Side-chain swaps in a minibinder against phosphoglycerate mutase

The surface that this binder covered on phosphoglycerate mutase from Chaetothyriales consisted mostly of loops, with acidic and basic side chains surrounding an exposed phenylalanine. The binder, 68 residues long, met it with its first helix, its third helix and the loop leading into that third helix. Every structure and binding effect described here was computed, and none was measured.

Target sequence: MSGSKVFLLRHAESQHNVDKNFERLDPALTESGTKAAGQLASSFPEPDSVGVVLSSPSQRAIQTAFAVFPNVLDRRYFDPASGNGVEAGAVFIVDPDAQERSALPCDTCSTRESLQQIFPYIDFSPLSDAEDATWRSKTGSYSDHDEAVKMRAMRLRETLEKLVASCEKSSRPNVALVTHGVFMKALTNDSSIDLPRPGWAAYRIQKGDDGNVVLVAAD

Starting binder sequence: KELDEPMVKSIKKIVKKFGLKSPEDFVDFMHNRGDGFDDDMVDYLKENFTDEQFKEEFKKNLGEEDFQ

Here is the predicted structure of the unmutated complex.
Amino acid sequence: MSGSKVFLLRHAESQHNVDKNFERLDPALTESGTKAAGQLASSFPEPDSVGVVLSSPSQRAIQTAFAVFPNVLDRRYFDPASGNGVEAGAVFIVDPDAQERSALPCDTCSTRESLQQIFPYIDFSPLSDAEDATWRSKTGSYSDHDEAVKMRAMRLRETLEKLVASCEKSSRPNVALVTHGVFMKALTNDSSIDLPRPGWAAYRIQKGDDGNVVLVAAD
Amino acid sequence: KELDEPMVKSIKKIVKKFGLKSPEDFVDFMHNRGDGFDDDMVDYLKENFTDEQFKEEFKKNLGEEDFQ
């Protein structure tokens, strides 16, 4: 069992949380949400131990990641004039497997082109930009049906296992994942998880006798 | 509190997607299968409406055509 931790973070308050308009496409953080994420940066445990920050492609998740980890993420992801980022800092990765469950507009991500305009220093080229890409249309393996969500959660746990394995012998052995409240229940296989916006919980990767990857709570 | 038009639109999408037949079915779905739709929406509805208040608002805003 690896000693590396996986930190799961719930995104901070976003516009649809405040105005209850779930028809908003890919809503951004509120000013209050951005401030709360910045405050979480001050109390986050072992920030210098994080080598990878993995995020849902939703605007609010990416914004949360950058507000919590401005002194963890590599300098390449920031305007050189900002003073943010760390030389040889953590790698930022976007993974559509970490999306929220629902297919409502608020849980539907922006196009790759729009994300690139919003976040000019992030490389979104790994995302498909096809007009009917299933990660955006929330179809096929990205649908909100129970089995699709379960399989997507399994894929993400396997991705986390690989990322931990790549980091565990480095000076930054831990992984942080910024994701969503409902999807987090599937990811942890724990329907009672209910982190604040924003909030975090620590886990370790474990592989069971059946070969399944699971997340086990780490205090 | 009252359901506003964007919320009603979102509720109608859920009713249709999951084949819900009544306000009672939606309330039951929300409490038992809330992870089948947006948790921020579920949190809001649970925090701001009793089940009976929600059913009253539901009946004001959805008609027979919204149920199969």

In the starting model, the first helix lay against target Asn21, Phe22, Glu23 and Asp144, while the binder's acidic loop reached target Arg10, Arg101 and Arg197. Each mutant was made from the best design so far and compared with it.

1. Tyr44→Phe removed the hydroxyl from a third-helix residue that rested against target Lys20. The mutant showed reduced predicted binding, and the starting design was retained. No reliable bound structure emerged, but since the ring was preserved, the hydroxyl probably mattered, perhaps by suiting the polar surroundings of the lysine.

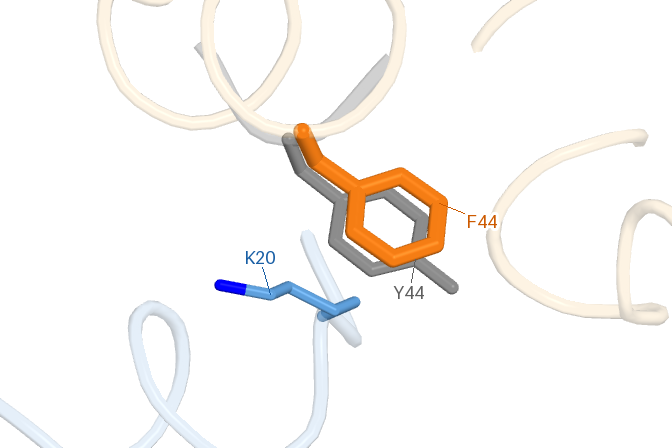
Tyr44→Phe beside target Lys20, with the old side chain in gray, the new one in orange and the target residue in blue. Only one of the repeated predictions is pictured each time, with dashes for its possible hydrogen bonds; some don't hold up in repeat predictions, and the text doesn't count them.

2. Phe37→Val/Asp39→Val changed two loop residues. Phe37 had only grazed target Ser102 and Val182. Asp39, though near target Glu100, had formed a salt bridge with Arg10, touched Gly181 and Val182, and hydrogen-bonded to the Val182 backbone. The pair was predicted to be strongly affinity-reducing and was dropped. The mutant could not be placed on the target with confidence. Valine cannot replace the polar bonds of a carboxylate, which offered one explanation, but neither swap was tested alone.

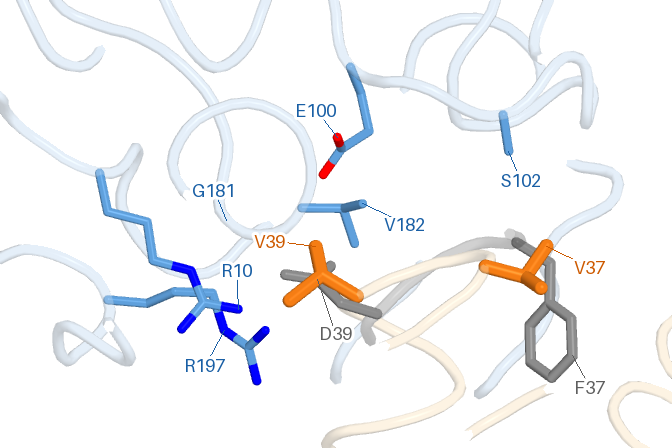
Phe37→Val/Asp39→Val with target Arg10, Glu100, Ser102, Gly181, Val182 and Arg197.

3. Asp40→Gln altered a loop residue that hydrogen-bonded to target Asn17, lay against Phe22 and paired with Arg197. Predicted affinity worsened greatly, so Asp40 stayed. The new contacts were uncertain. Glutamine is neutral and longer than aspartate, so it may have demanded extra room while offering no salt bridge in return.

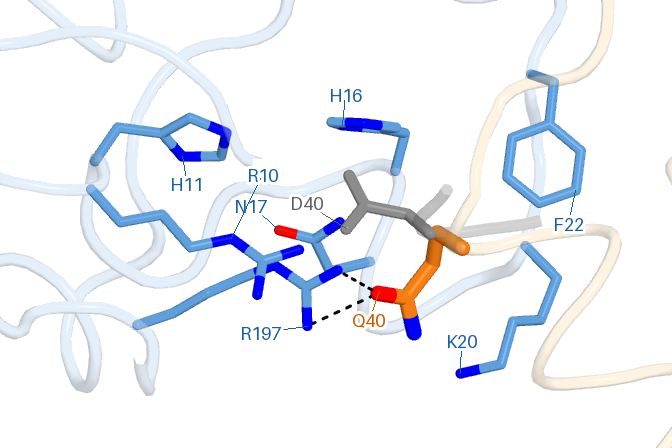
Asp40→Gln among target residues including Asn17, Lys20, Phe22 and Arg197.

4. Asp40→Trp put a large aromatic group in place of the same aspartate, next to target Asn17, Phe22 and Arg197. By the prediction, it probably impaired binding, though less severely than glutamine, and it was set aside. Again there was no dependable complex to inspect. A larger, uncharged side chain seemed to fit poorly here, although size alone did not explain why glutamine fared worse.

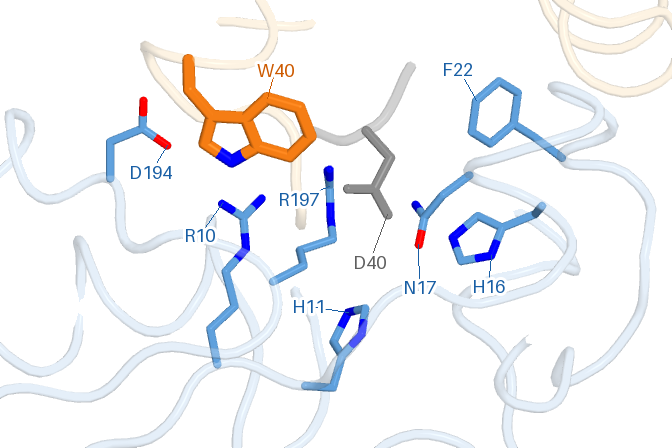
Asp40→Trp laid onto the earlier design's pose, near target Asn17, Phe22 and Arg197.

5. Lys13→Arg exchanged one positive residue for another in the first helix, where the lysine touched target Glu23 and formed a salt bridge with it. For predicted binding the swap was highly beneficial, and the mutant became the best design so far. Arginine kept both interactions and also reached target Pro105. Elsewhere, binder Ser10 gained a backbone hydrogen bond to target Glu23, binder Asp40 gained a salt bridge with target Lys20, and binder Arg33 no longer sat close to target Arg101. Against this, binder Asp39 lost its hydrogen bond to target Val182, and binder Asp35 came near the like-charged target Asp146. The broad guanidinium group may have helped this version of the binder settle differently across the site.

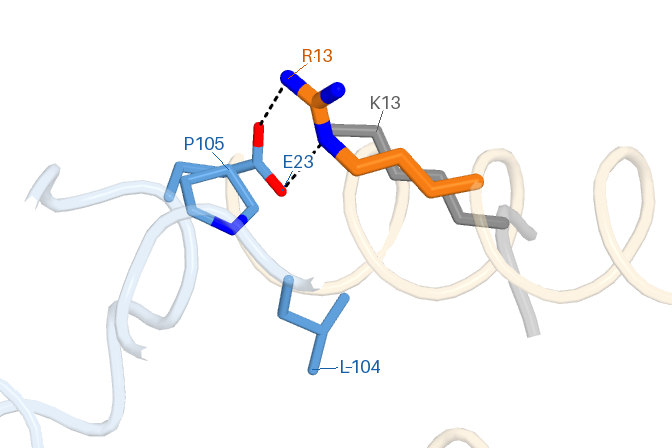
Lys13→Arg with target Glu23, Leu104 and Pro105.

6. Leu62→Phe enlarged a loop residue near the binder's C-terminus that had no stable contact with the target. The computed verdict was no real difference, and leucine was kept. Phenylalanine made no lasting contact either, so the position was probably too remote to matter.

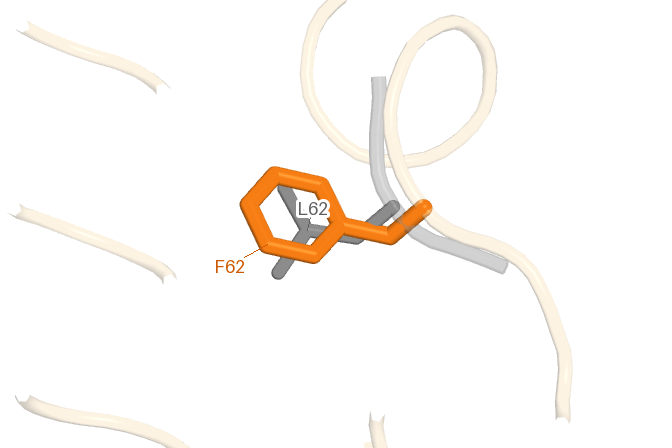
Leu62→Phe, with no target residue close enough to be drawn.

7. Tyr44→Ala removed the whole ring that leaned on target Lys20. This mutant showed sharply reduced predicted binding and was discarded. Its placement on the target was unresolved. Taken with the milder loss for phenylalanine, the result suggested that both ring and hydroxyl contributed, the ring plausibly by covering the lysine's hydrocarbon stem.

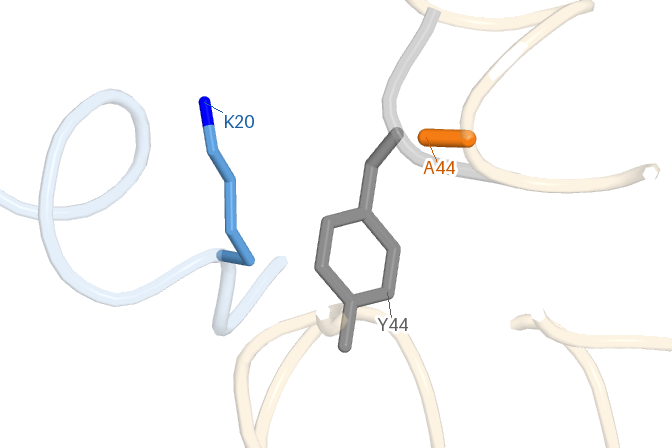
Tyr44→Ala laid onto the earlier design's pose, beside target Lys20.

8. Asp35→Met replaced a loop carboxylate that lay against target Arg101 and formed a salt bridge with it, while also sitting near target Asp146. The swap was computed to be strongly affinity-reducing, and Asp35 remained. No trustworthy pose was obtained. Losing the attraction to the arginine probably cost more than was gained by relieving the repulsion between the aspartates.

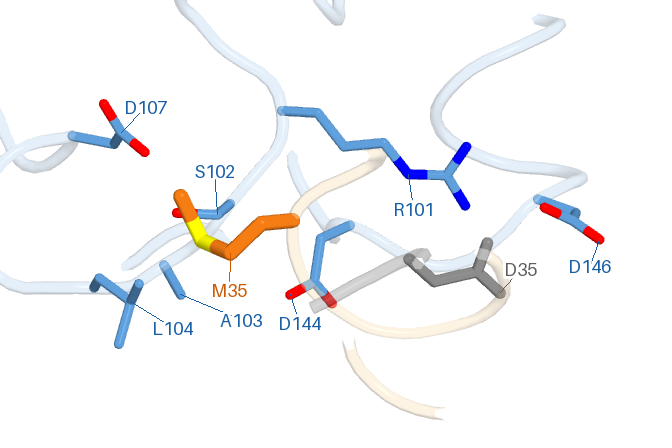
Asp35→Met laid onto the earlier design's pose, near target Arg101, Ser102, Asp144 and Asp146.

9. Asp38→Pro changed another loop aspartate, which touched target Phe22 and Cys106 and lay close to Glu100 and Asp107. Predicted affinity improved greatly, making this mutant the best design so far. Proline held on to target Phe22 and Cys106 and added contacts with Ser102 and Leu104. A nonpolar ring likely suited this patch better than a negative charge beside two acidic neighbors. Proline also restricts the backbone and may have steadied the loop.

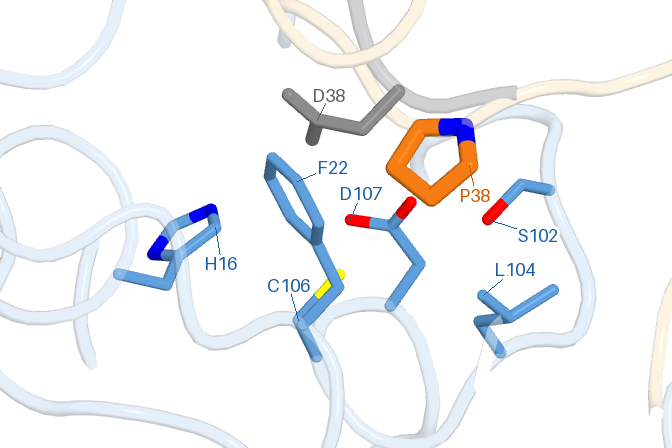
Asp38→Pro with target Phe22, Ser102, Leu104, Cys106 and Asp107.

10. Phe18→His/Gly36→Leu combined a first-helix swap with a loop swap. Phe18 had rested on target His145, while Gly36 had only brushed target Arg101, Ser102 and Asp144. According to the prediction, the pair probably improved binding, and both swaps were carried forward. Leu36 settled against target Arg101 and Asp144, whereas His18 made only a glancing contact with Asp144. Leucine may have filled space that glycine left empty, but the gain could not be assigned to either swap alone.

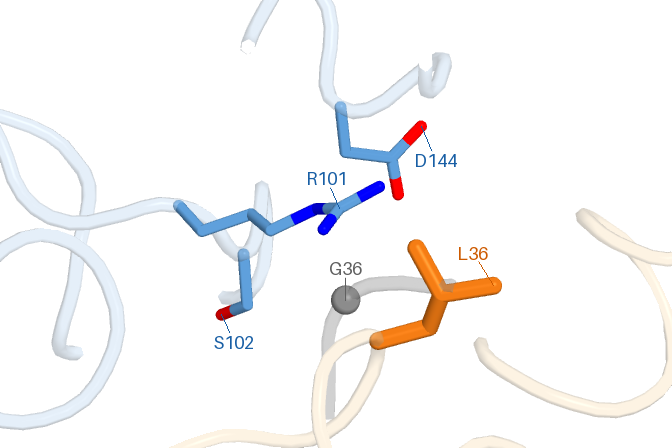
Gly36→Leu with target Arg101, Ser102 and Asp144.

11. Arg33→Lys shortened a loop residue that formed a salt bridge with target Asp146 and, in this design, again lay near the positive target Arg101. For predicted binding the swap was inconsequential, so Arg33 stayed. Lysine kept the bridge without approaching Arg101. Meanwhile binder Asp35 switched its salt bridge from target Arg101 to Lys185, touched Arg101 and Val182, and was no longer close to Asp146. The two arrangements of charges seemed about equally favorable.

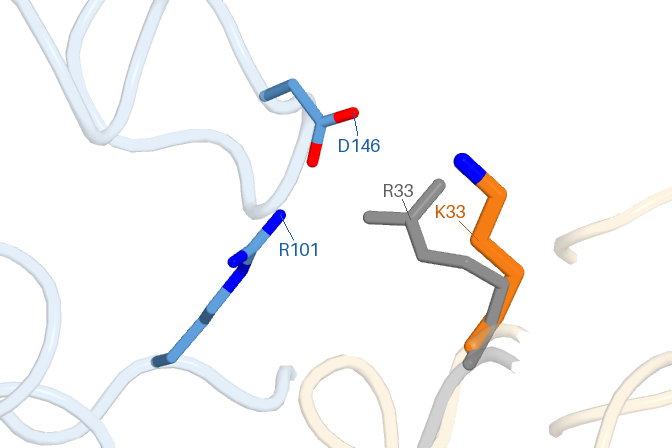
Arg33→Lys with target Arg101 and Asp146.

12. Arg33→Gln removed the charge that paired with target Asp146 and sat near target Arg101. The predicted call was again no appreciable difference, and the swap was not kept. Glutamine had no persistent target contact, and binder Asp35 rearranged as it had in the lysine mutant. The bridge to target Asp146 thus appeared dispensable, perhaps because reduced repulsion and the new Asp35 contacts offset its loss.

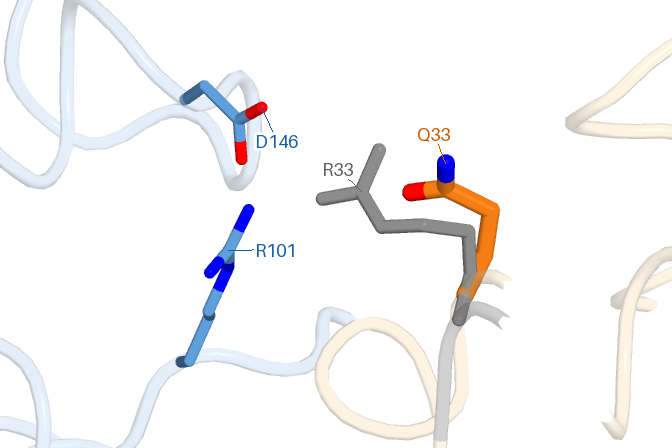
Arg33→Gln with target Arg101 and Asp146.

13. Asp40→Gly deleted a side chain that by now bridged to target Lys20 and Arg197, hydrogen-bonded to Asn17 and touched Phe22. The mutant showed essentially unchanged predicted binding, and Asp40 was retained. Glycine merely skimmed target Phe22, so the contacts did not explain this tolerance. Glutamine and tryptophan may have suffered more from poor fit than from lost charge, although they were tested in the starting design, which may have been less forgiving.

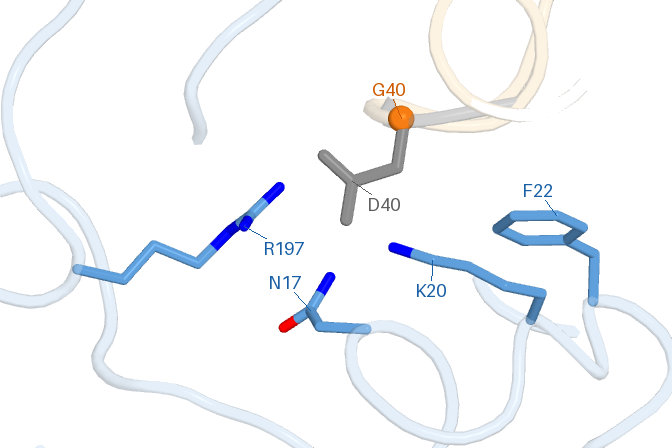
Asp40→Gly with target Asn17, Lys20, Phe22 and Arg197.

14. Arg13→Lys restored the original first-helix residue where arginine paired with target Glu23 and touched Pro105. The reversal was predicted to be roughly affinity-neutral, and Arg13 stayed. Lysine kept the packing and salt bridge with target Glu23 but lost Pro105. Arginine's earlier advantage therefore seemed to depend on context, and the intervening swaps may have made its extra reach unnecessary.

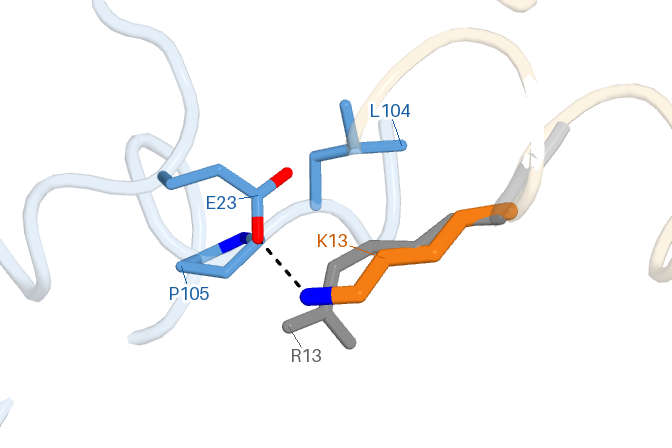
Arg13→Lys with target Glu23, Leu104 and Pro105.

15. Lys9→Gln neutralized a first-helix residue that lay against target Glu23. Predicted affinity was about maintained, and the best design so far was unchanged. Glutamine made the same contact. Since the lysine had formed no salt bridge there, its charge probably contributed little.

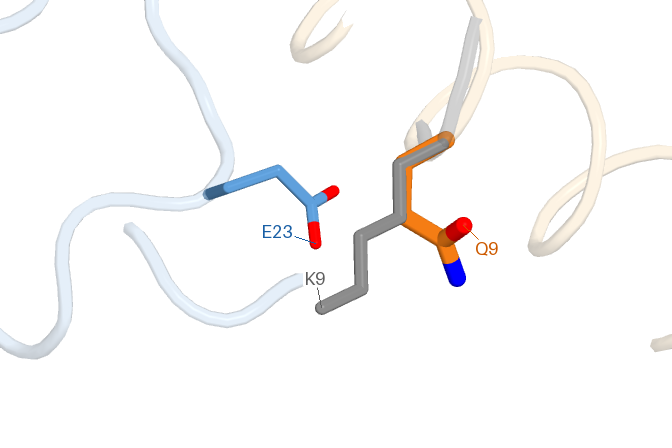
Lys9→Gln beside target Glu23.

The best design overall was mutant 10, which carried Lys13→Arg/Phe18→His/Gly36→Leu/Asp38→Pro. It ranked far above the start in predicted binding, and its interface was modelled with confidence.

Final binder sequence: KELDEPMVKSIKRIVKKHGLKSPEDFVDFMHNRGDLFPDDMVDYLKENFTDEQFKEEFKKNLGEEDFQ

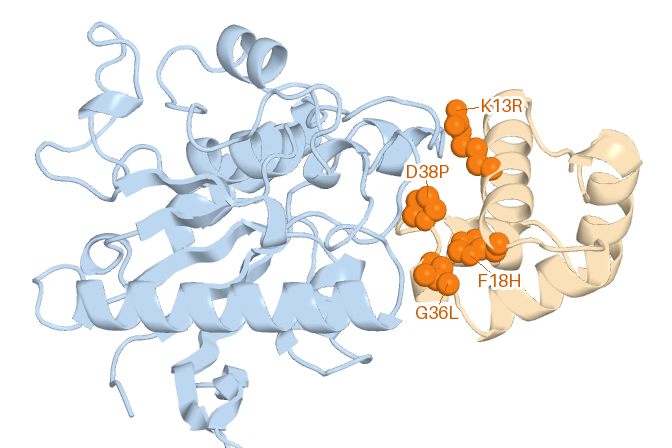
The whole final complex, with the target in pale blue, the binder in pale orange and the side chains that differ from the start as orange spheres.

The predictions favored a binder loop matched to its local surroundings: proline at position 38 against target Phe22, Leu104 and Cys106, aspartate at 35 beside target Arg101, and Phe37 retained together with Asp39, which paired with target Arg10 and Arg197 in the final model. Binder Leu36 and His18 were favored as a pair. On the helices, the preferred residues were tyrosine at 44 against target Lys20 and arginine at 13 facing target Glu23, though lysine served about equally well in the final design. Binder positions 9, 33 and 62 tolerated the swaps tried, and position 40 accepted aspartate or, in the final design, glycine. The predictions argued against trimming Tyr44, putting larger neutral residues at 40, methionine at 35 or valines at both 37 and 39, and leaving a negative charge at 38 beside target Glu100 and Asp107.